Tuning a nanobody against a CHC2-type zinc finger protein

The target is a zinc finger CHC2-type domain-containing protein from a marine sediment metagenome.

Target sequence: MLAMERSHEGRSTGASSAVYPPGEAPNGRGTERERQNMPGVDFSVLRREITMQQVLDLLDFQATSHSGDQLHGPCPVHGSTSAGSRVFSVNLSRGRYYCHKCESQGNQLELWSAVRDLPLYDAAVDLCGMLGREVPWIEQW

Starting nanobody, numbered sequentially: QVQLVESGGGLVQAEGSLRLSCLVSGDYSSNDIMGWYRQAPGKQREFVARILTETKINYADSVRGRFTISKDNSKKTLYLQMGSLQPEDTAVYYCRLTGPPEYWGQGTQVTVSS

Predicted starting complex, target first:
């Protein structure tokens, strides 16, 4: 169990801010622990503090074109890496992506989940490890 | 701390093959994202291939079908098997490990003659 920073305030959005394990492995770079008693992850904190740009930088995304906050380029999910590919569309201000070929879509956490082939909980933990930051655990006690 | 050392470059005739190796030393996780890049004289460094997971590999379209990236975690070595080489594949090839921080090797020269 990692040391945790806790926040019980500021969670007011309609999207679930706590994600619990789907029955699979937990935190960090491949560490596994008891799944039934594992804490939730505060997704609202992660969506605010981890940007789409940071995820794209980890993936070495090379935009083919951009207009303001809208970027196009090769899809990192299905692996279109040709220099001229524009099938992957991402909006940095909204933090949303969509691929016109493989139809993958979502926010930056879901992008990481799709690229790394991890359930969303595990992807969030993995991404925190890749960025060198603490996982925002949620405990009930 | 991580160090990356490439090897296996050299002079080869067109349609020939080479295998590049990148030895990783220091703190290394088998889950780290690794890849190969190359830079021809007077050109920008370009992506060649990367391993995102054991089953997800990205290739640049210019090398798809001719190059194969792989790794051997027990030897801490990333490989690039290059086949059907052409003169336009001539470049310095770099190994990269993505993560905080990212690491690059010093590169290995590949020269393909007609």
């Amino acid at each position: 169990m990692l040391a945790m920073e806790r926040s019980h305030e500021g969670r007011s959005t309609g999207a679930s801010s706590a994600v619990y394990p789907p029955g699979e492995a937990p935190n960090g770079r491949g560490t596994e622990r008891e799944r039934q008693n594992m804490p939730g992850v505060d997704f609202s904190v992660l969506r605010r503090e981890i940007t789409m740009q940071q995820v794209l930088d980890l993936l070495d995304f090379q935009a083919t074109s951009h207009s303001g906050d809208q970027l196009h380029g090769p899809c990192p999910v299905h692996g279109s890496t040709s220099a001229g590919s524009r099938v992957f569309s991402v909006n940095l201000s909204r933090g949303r992506y969509y691929c016109h070929k493989c139809e993958s879509q979502g926010n930056q956490l879901e992008l990481w989940s799709a690229v790394r082939d991890l359930p969303l909980y595990d992807a969030a933990v993995d991404l925190c490890g890749m960025l060198g930051r603490e996982v925002p655990w949620i405990e009930q006690w | 701390q991580v160090q990356l050392v490439e090897s296996g470059g050299g002079l080869v005739q067109a349609e020939g093959s080479l295998r590049l190796s990148c030895l990783v030393s220091g703190d290394y996780s088998s889950n780290d994202i690794m890849g190969w890049y190359r830079q021809a004289p007077g050109k920008q460094r370009e992506f060649v291939a990367r391993i995102l997971t054991e089953t997800k590999i990205n290739y640049a379209d210019s090398v798809r079908g001719r190059f194969t990236i792989s790794k051997d975690n027990s030897k801490k070595t990333l490989y690039l098997q290059m086949g059907s080489l052409q003169p336009e594949d001539t470049a310095v090839y770099y190994c990269r490990l993505t993560g905080p921080p990212e690491y690059w090797g010093q590169g290995t020269q590949v020269t393909v003659s007609s």

All structures here are predictions, and every effect on binding is computed from them rather than measured.

The first design puts tyrosine in place of Asp32 in the nanobody's CDR1, and is predicted to improve binding. Neither residue keeps a steady contact with the target, though elsewhere binder Pro100 gains target Gly132 and binder Asp61 loses its packing against target Ser82. These shifts do not clearly explain the gain. This design becomes the incumbent, the best so far, on which further mutations are made.

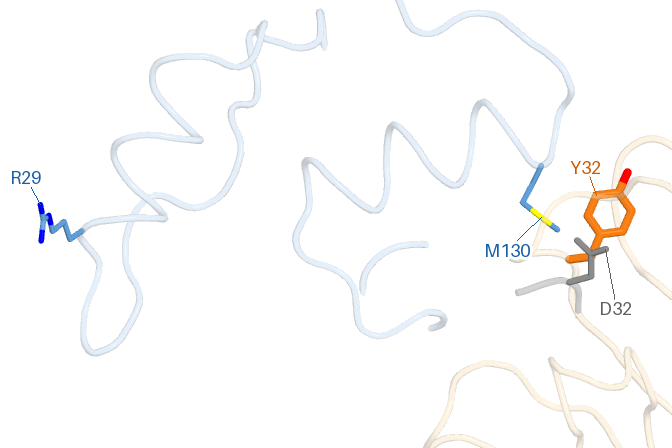
Tyrosine (orange) in place of Asp32 (gray), with target Arg29 and Met130 in blue. In every panel, a dashed line is a polar contact in that particular model; the discussion ignores those that don't recur across predictions.

Serine in place of Thr53, in CDR2, is favored by the calculation. Serine lies against target Arg116 as threonine does, while binder Thr55 gains a hydrogen bond to target Asp117. Binder Lys56 trades a bond to the target's Ala114 backbone for contact with Val115. Losing a methyl group may let the loop settle better, and Ser53 is kept.

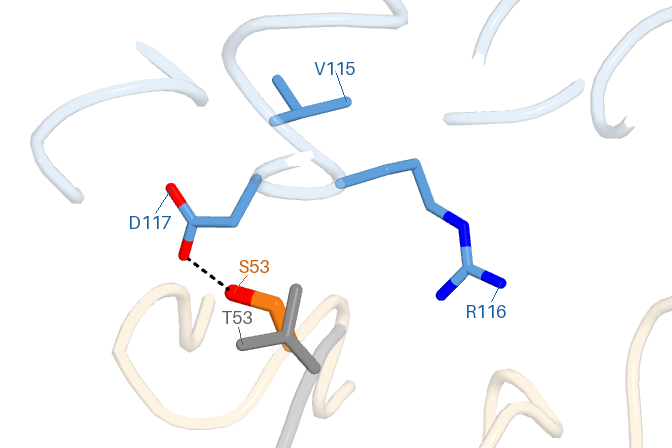
Serine in place of Thr53, with target Val115, Arg116 and Asp117.

Glutamate in place of Lys56, also in CDR2, brings a large predicted loss. Lysine rests against target Val77 and Val115 and forms a salt bridge with Asp117. With glutamate the nanobody sits differently, and this position meets target Ser85 and the Arg86 backbone. Repulsion from Asp117 plausibly adds to the cost of losing lysine's contacts.

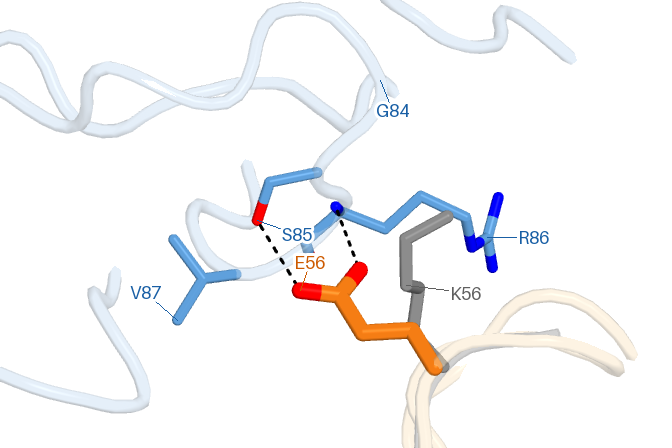
Glutamate in place of Lys56, the old binder overlaid on the new pose, with target Ser85 and Arg86.

The next design combines glutamate in place of Arg50 and valine in place of Asn58, both in CDR2, with glycine in place of Pro100 in CDR3. The calculation strongly disfavors it and finds no reliable pose. In the incumbent, Arg50 bonds to the target's Leu59 backbone and pairs with Asp60, Pro100 touches target Gly129 and Met130, and Asn58 only grazes the surface. An acid facing Asp60 is a likely problem, but the effects cannot be separated.

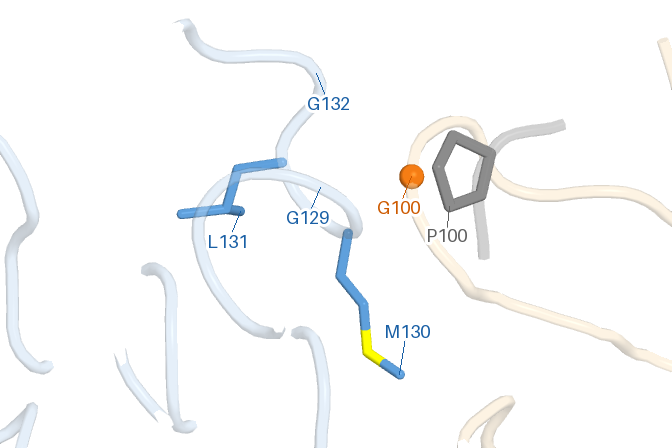
Glycine in place of Pro100, with target Gly129 through Gly132.

Glycine in place of Leu52, in CDR2, is expected to hurt badly. Leucine sits against target Val115 while its backbone bonds to target Arg116. Glycine yields no trustworthy complex, perhaps because it removes hydrophobic packing and loosens the loop.

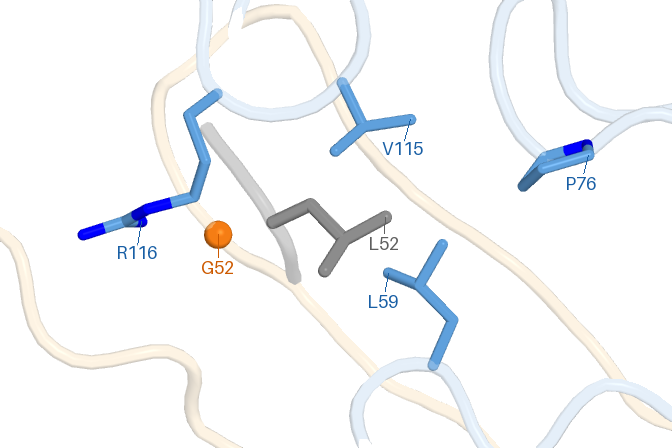
Glycine in place of Leu52, overlaid on the earlier pose, with target Val115 and Arg116.

With proline in place of Arg50 and serine in place of both Thr55 and Asn58, binding is predicted to be severely impaired. No dependable pose emerges. Proline cannot reproduce arginine's salt bridge to target Asp60, and the bond from position 55 to target Asp117 may also suffer, but no single mutation can be blamed.

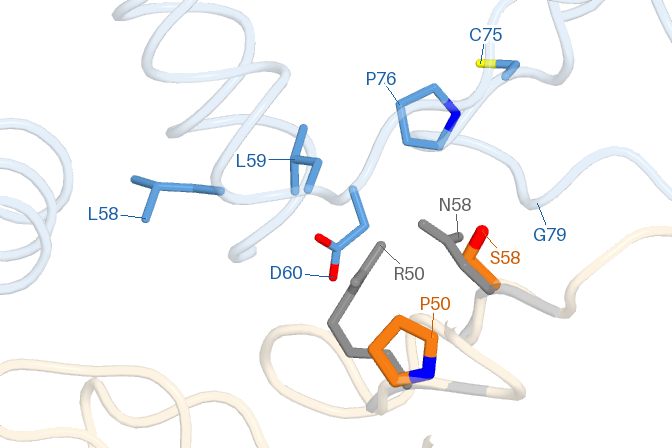
Proline in place of Arg50 and serine in place of Asn58, overlaid on the earlier pose, with target Leu59, Asp60 and Pro76.

Phenylalanine in place of Lys56 is strongly disfavored by the calculation, and the nanobody's placement becomes uncertain. A ring might seem to suit target Val77 and Val115, but it cannot pair with Asp117. Together with the glutamate result, this suggests a need for lysine's positive charge, its slender shape, or both.

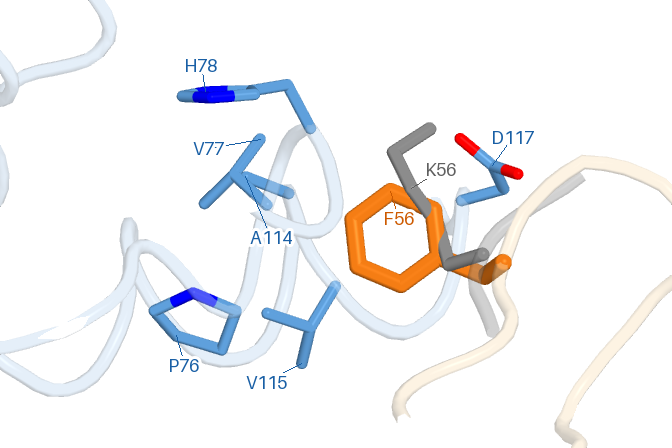
Phenylalanine in place of Lys56, overlaid on the earlier pose, with target Val77, Val115 and Asp117.

Aspartate in place of Asn31, in CDR1, gives a large predicted loss. The backbone bond to target Arg116 survives, binder Thr98 gains target Leu58, and binder Pro100 loses target Gly129. Such modest changes do not explain the outcome, although repulsion from nearby target Asp126 is a possibility.

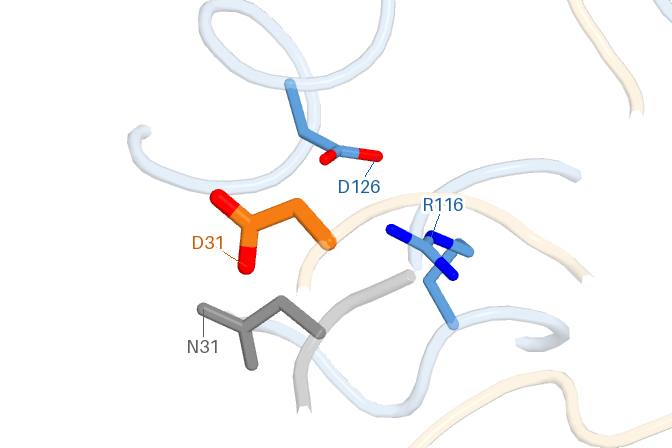
Aspartate in place of Asn31, with target Arg116 and Asp126.

Another design carries leucine in place of Ser53, tyrosine in place of Lys56 and phenylalanine in place of Gly99. It is expected to hurt greatly, and no convincing pose is found. Bulk replaces small residues beside target Arg116 and Met130, and the lysine that pairs with target Asp117 is gone. Earlier results make position 56 a suspect without clearing the others.

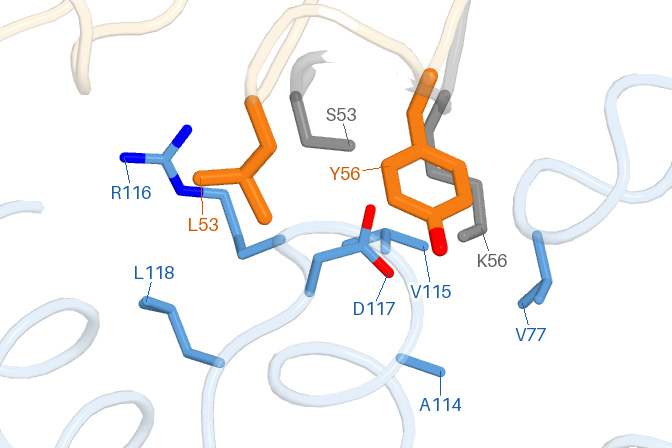
Tyrosine in place of Lys56 and leucine in place of Ser53, overlaid on the earlier pose, with target Val77, Arg116 and Asp117.

Threonine in place of Ile33, arginine in place of Thr55 and aspartate in place of Arg96, one in each CDR, are together predicted to impair binding sharply. The pose is unresolved. In the incumbent, Ile33 nestles against target Trp112, Arg116 and Met130, Thr55 bonds to target Asp117, and Arg96 pairs with target Asp60. Reduced hydrophobic packing, crowding and charge reversal could each contribute.

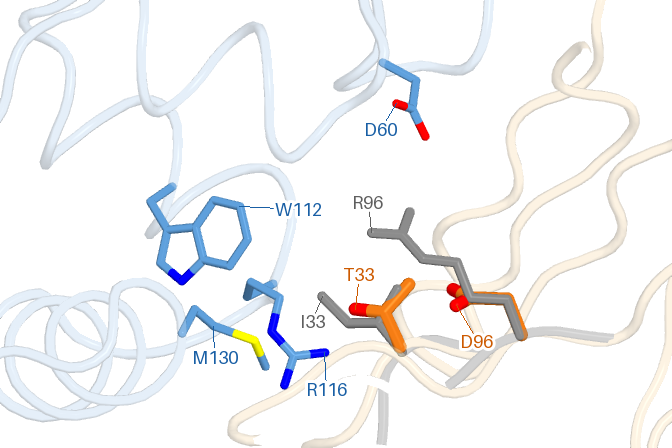
Threonine in place of Ile33 and aspartate in place of Arg96, overlaid on the earlier pose, with target Asp60, Trp112 and Met130.

Serine in place of Leu52 produces a large predicted loss, with no well-defined complex. Serine is less flexible than glycine yet also fares poorly, which points to lost packing against target Val115 as the shared cause.

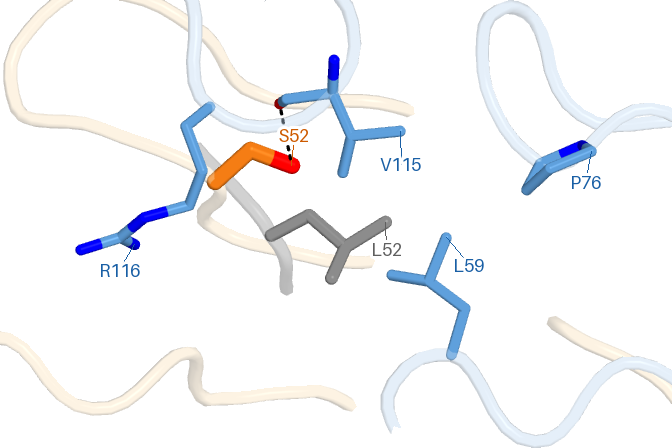
Serine in place of Leu52, with target Leu59, Pro76 and Val115.

Arginine in place of Thr98, in CDR3, is expected to help. Threonine touches target Met130, whereas arginine lies along target Leu58 and bonds to the backbones of Asp57 and Leu58. Its length and hydrogen-bond donors seem suited to this helix end. Binder Asn58 gains target Thr81, while binder Ile33 loses target Trp112 and Arg116. Arg98 joins Tyr32 and Ser53 in the incumbent.

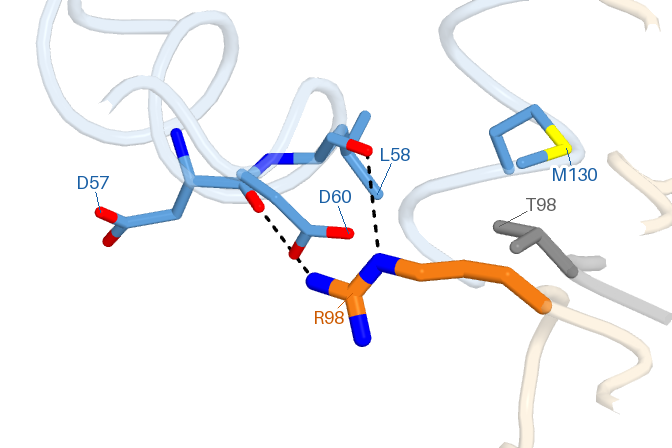
Arginine in place of Thr98, with target Asp57, Leu58 and Met130.

Phenylalanine in place of Tyr59, in CDR2, leaves predicted binding about the same. Target Thr81 loses its bond to this residue's backbone and its contact with binder Asn58, while binder Asp61 gains a bond to the target's Ser82 backbone. The hydroxyl appears dispensable, but the incumbent stands.

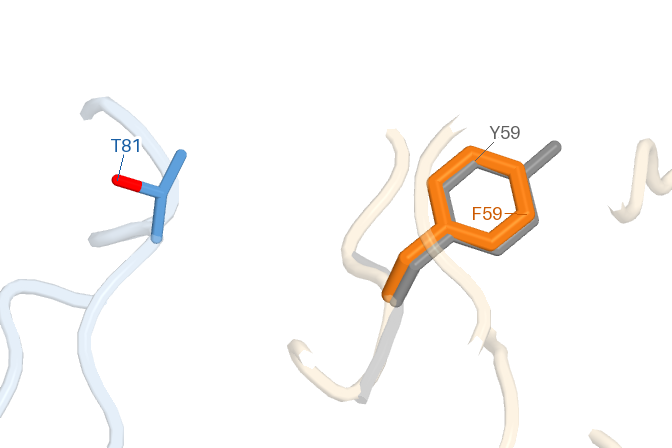
Phenylalanine in place of Tyr59, with target Thr81.

Tyrosine in place of Leu52, with leucine in place of both Asn58 and Tyr59, is disfavored by the calculation. Tyr52 keeps leucine's contacts and adds target Leu59 and Pro76. However, position 58 shifts from target Thr81 to Ser80, and position 59 loses its backbone bond to Thr81. Despite some gains elsewhere, binder Tyr37 loses its bond to target Asp60, and binder Pro100 leaves target Gly129 and Met130. The losses may outweigh the additions.

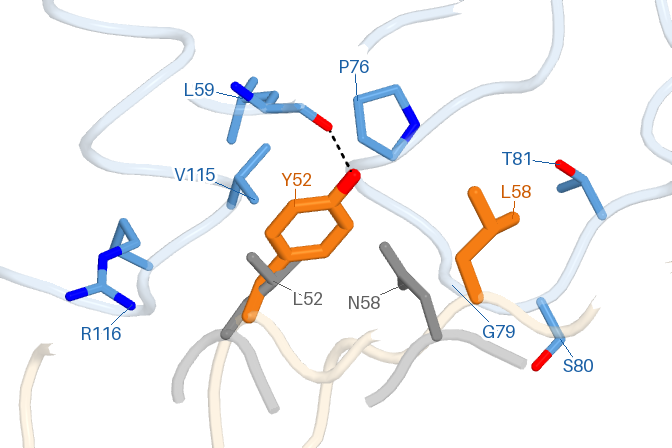
Tyrosine in place of Leu52 and leucine in place of Asn58, with target Leu59, Pro76, Ser80 and Thr81.

Tyrosine in place of Leu52, with arginine in place of Glu54 and lysine in place of Pro101, gives a predicted gain. Tyr52 retains target Val115 and Arg116, reaches target Leu59 and Pro76, and bonds to the Leu59 backbone. Binder Ile33 regains target Trp112, and binder Tyr37 and Arg50 close against target Asp60, though binder Arg96 loses its salt bridge there and positions 58 and 59 release target Thr81. Positions 54 and 101 make no steady contact before or after, but added positive charge may suit the target's nearby acids, so tyrosine cannot take sole credit. All three mutations are kept.

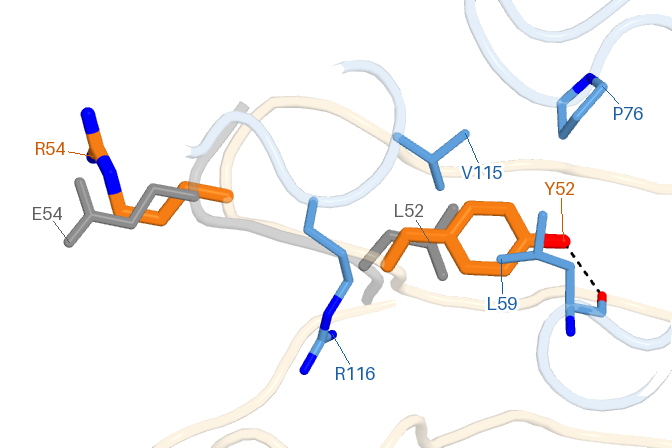
Tyrosine in place of Leu52 and arginine in place of Glu54, with target Leu59, Pro76, Val115 and Arg116.

Tyrosine in place of Arg98 is predicted to impair binding greatly. Both residues lie against target Leu58, and tyrosine even adds a bond to its backbone, but binder Asn58 loses its packing and hydrogen bond with target Pro76. The local contacts do not explain the loss; removing positive charge near target Asp57 and Asp60 may matter.

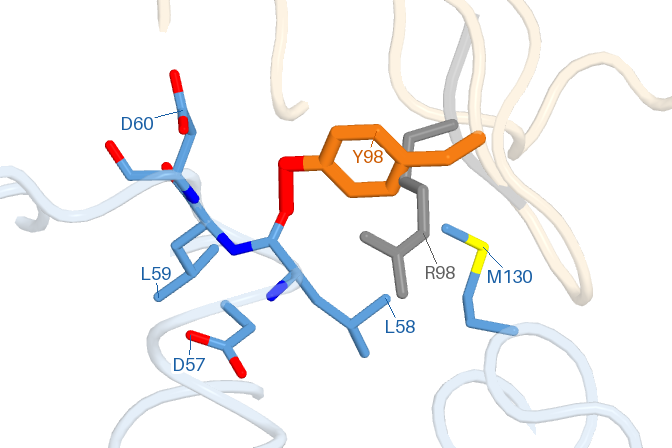
Tyrosine in place of Arg98, with target Asp57, Leu58 and Asp60.

The best design overall carries Tyr32, Tyr52, Ser53, Arg54, Arg98 and Lys101. It shows a large predicted gain over the start, and its interface is modelled with confidence.

Final sequence: QVQLVESGGGLVQAEGSLRLSCLVSGDYSSNYIMGWYRQAPGKQREFVARIYSRTKINYADSVRGRFTISKDNSKKTLYLQMGSLQPEDTAVYYCRLRGPKEYWGQGTQVTVSS

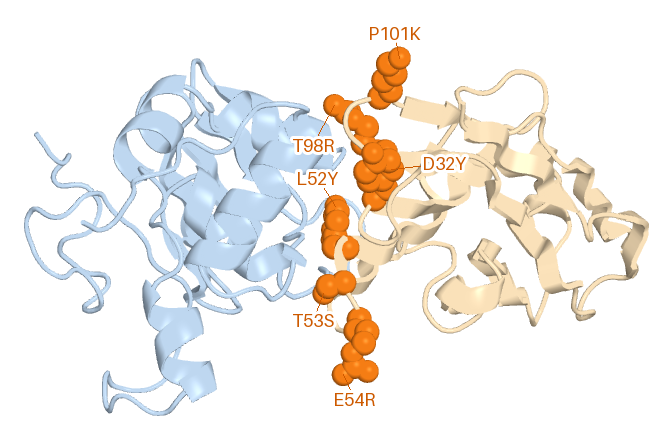
The final complex, with the target pale blue, the nanobody pale orange and the mutated side chains as orange spheres.

Against this target, the predictions favor an interface centered on CDR2. Binder Arg50, supported by framework Tyr37, engages target Asp60. Position 52 needs a sizeable side chain against target Val115, with tyrosine also reaching Leu59 and Pro76. A small serine suits position 53 beside target Arg116, binder Thr55 bonds to target Asp117, and lysine is preferred at 56. Outside this loop, the favored design has neutral Asn31 near target Asp126, nonpolar Ile33 and Pro100 against target Met130, and Arg98 along target Leu58.

The calculations disfavor glycine or serine at 52, glutamate or phenylalanine at 56, and tyrosine at 98. Every design that adds an acidic residue shows a large predicted loss, so new negative charge is best kept off the binding face.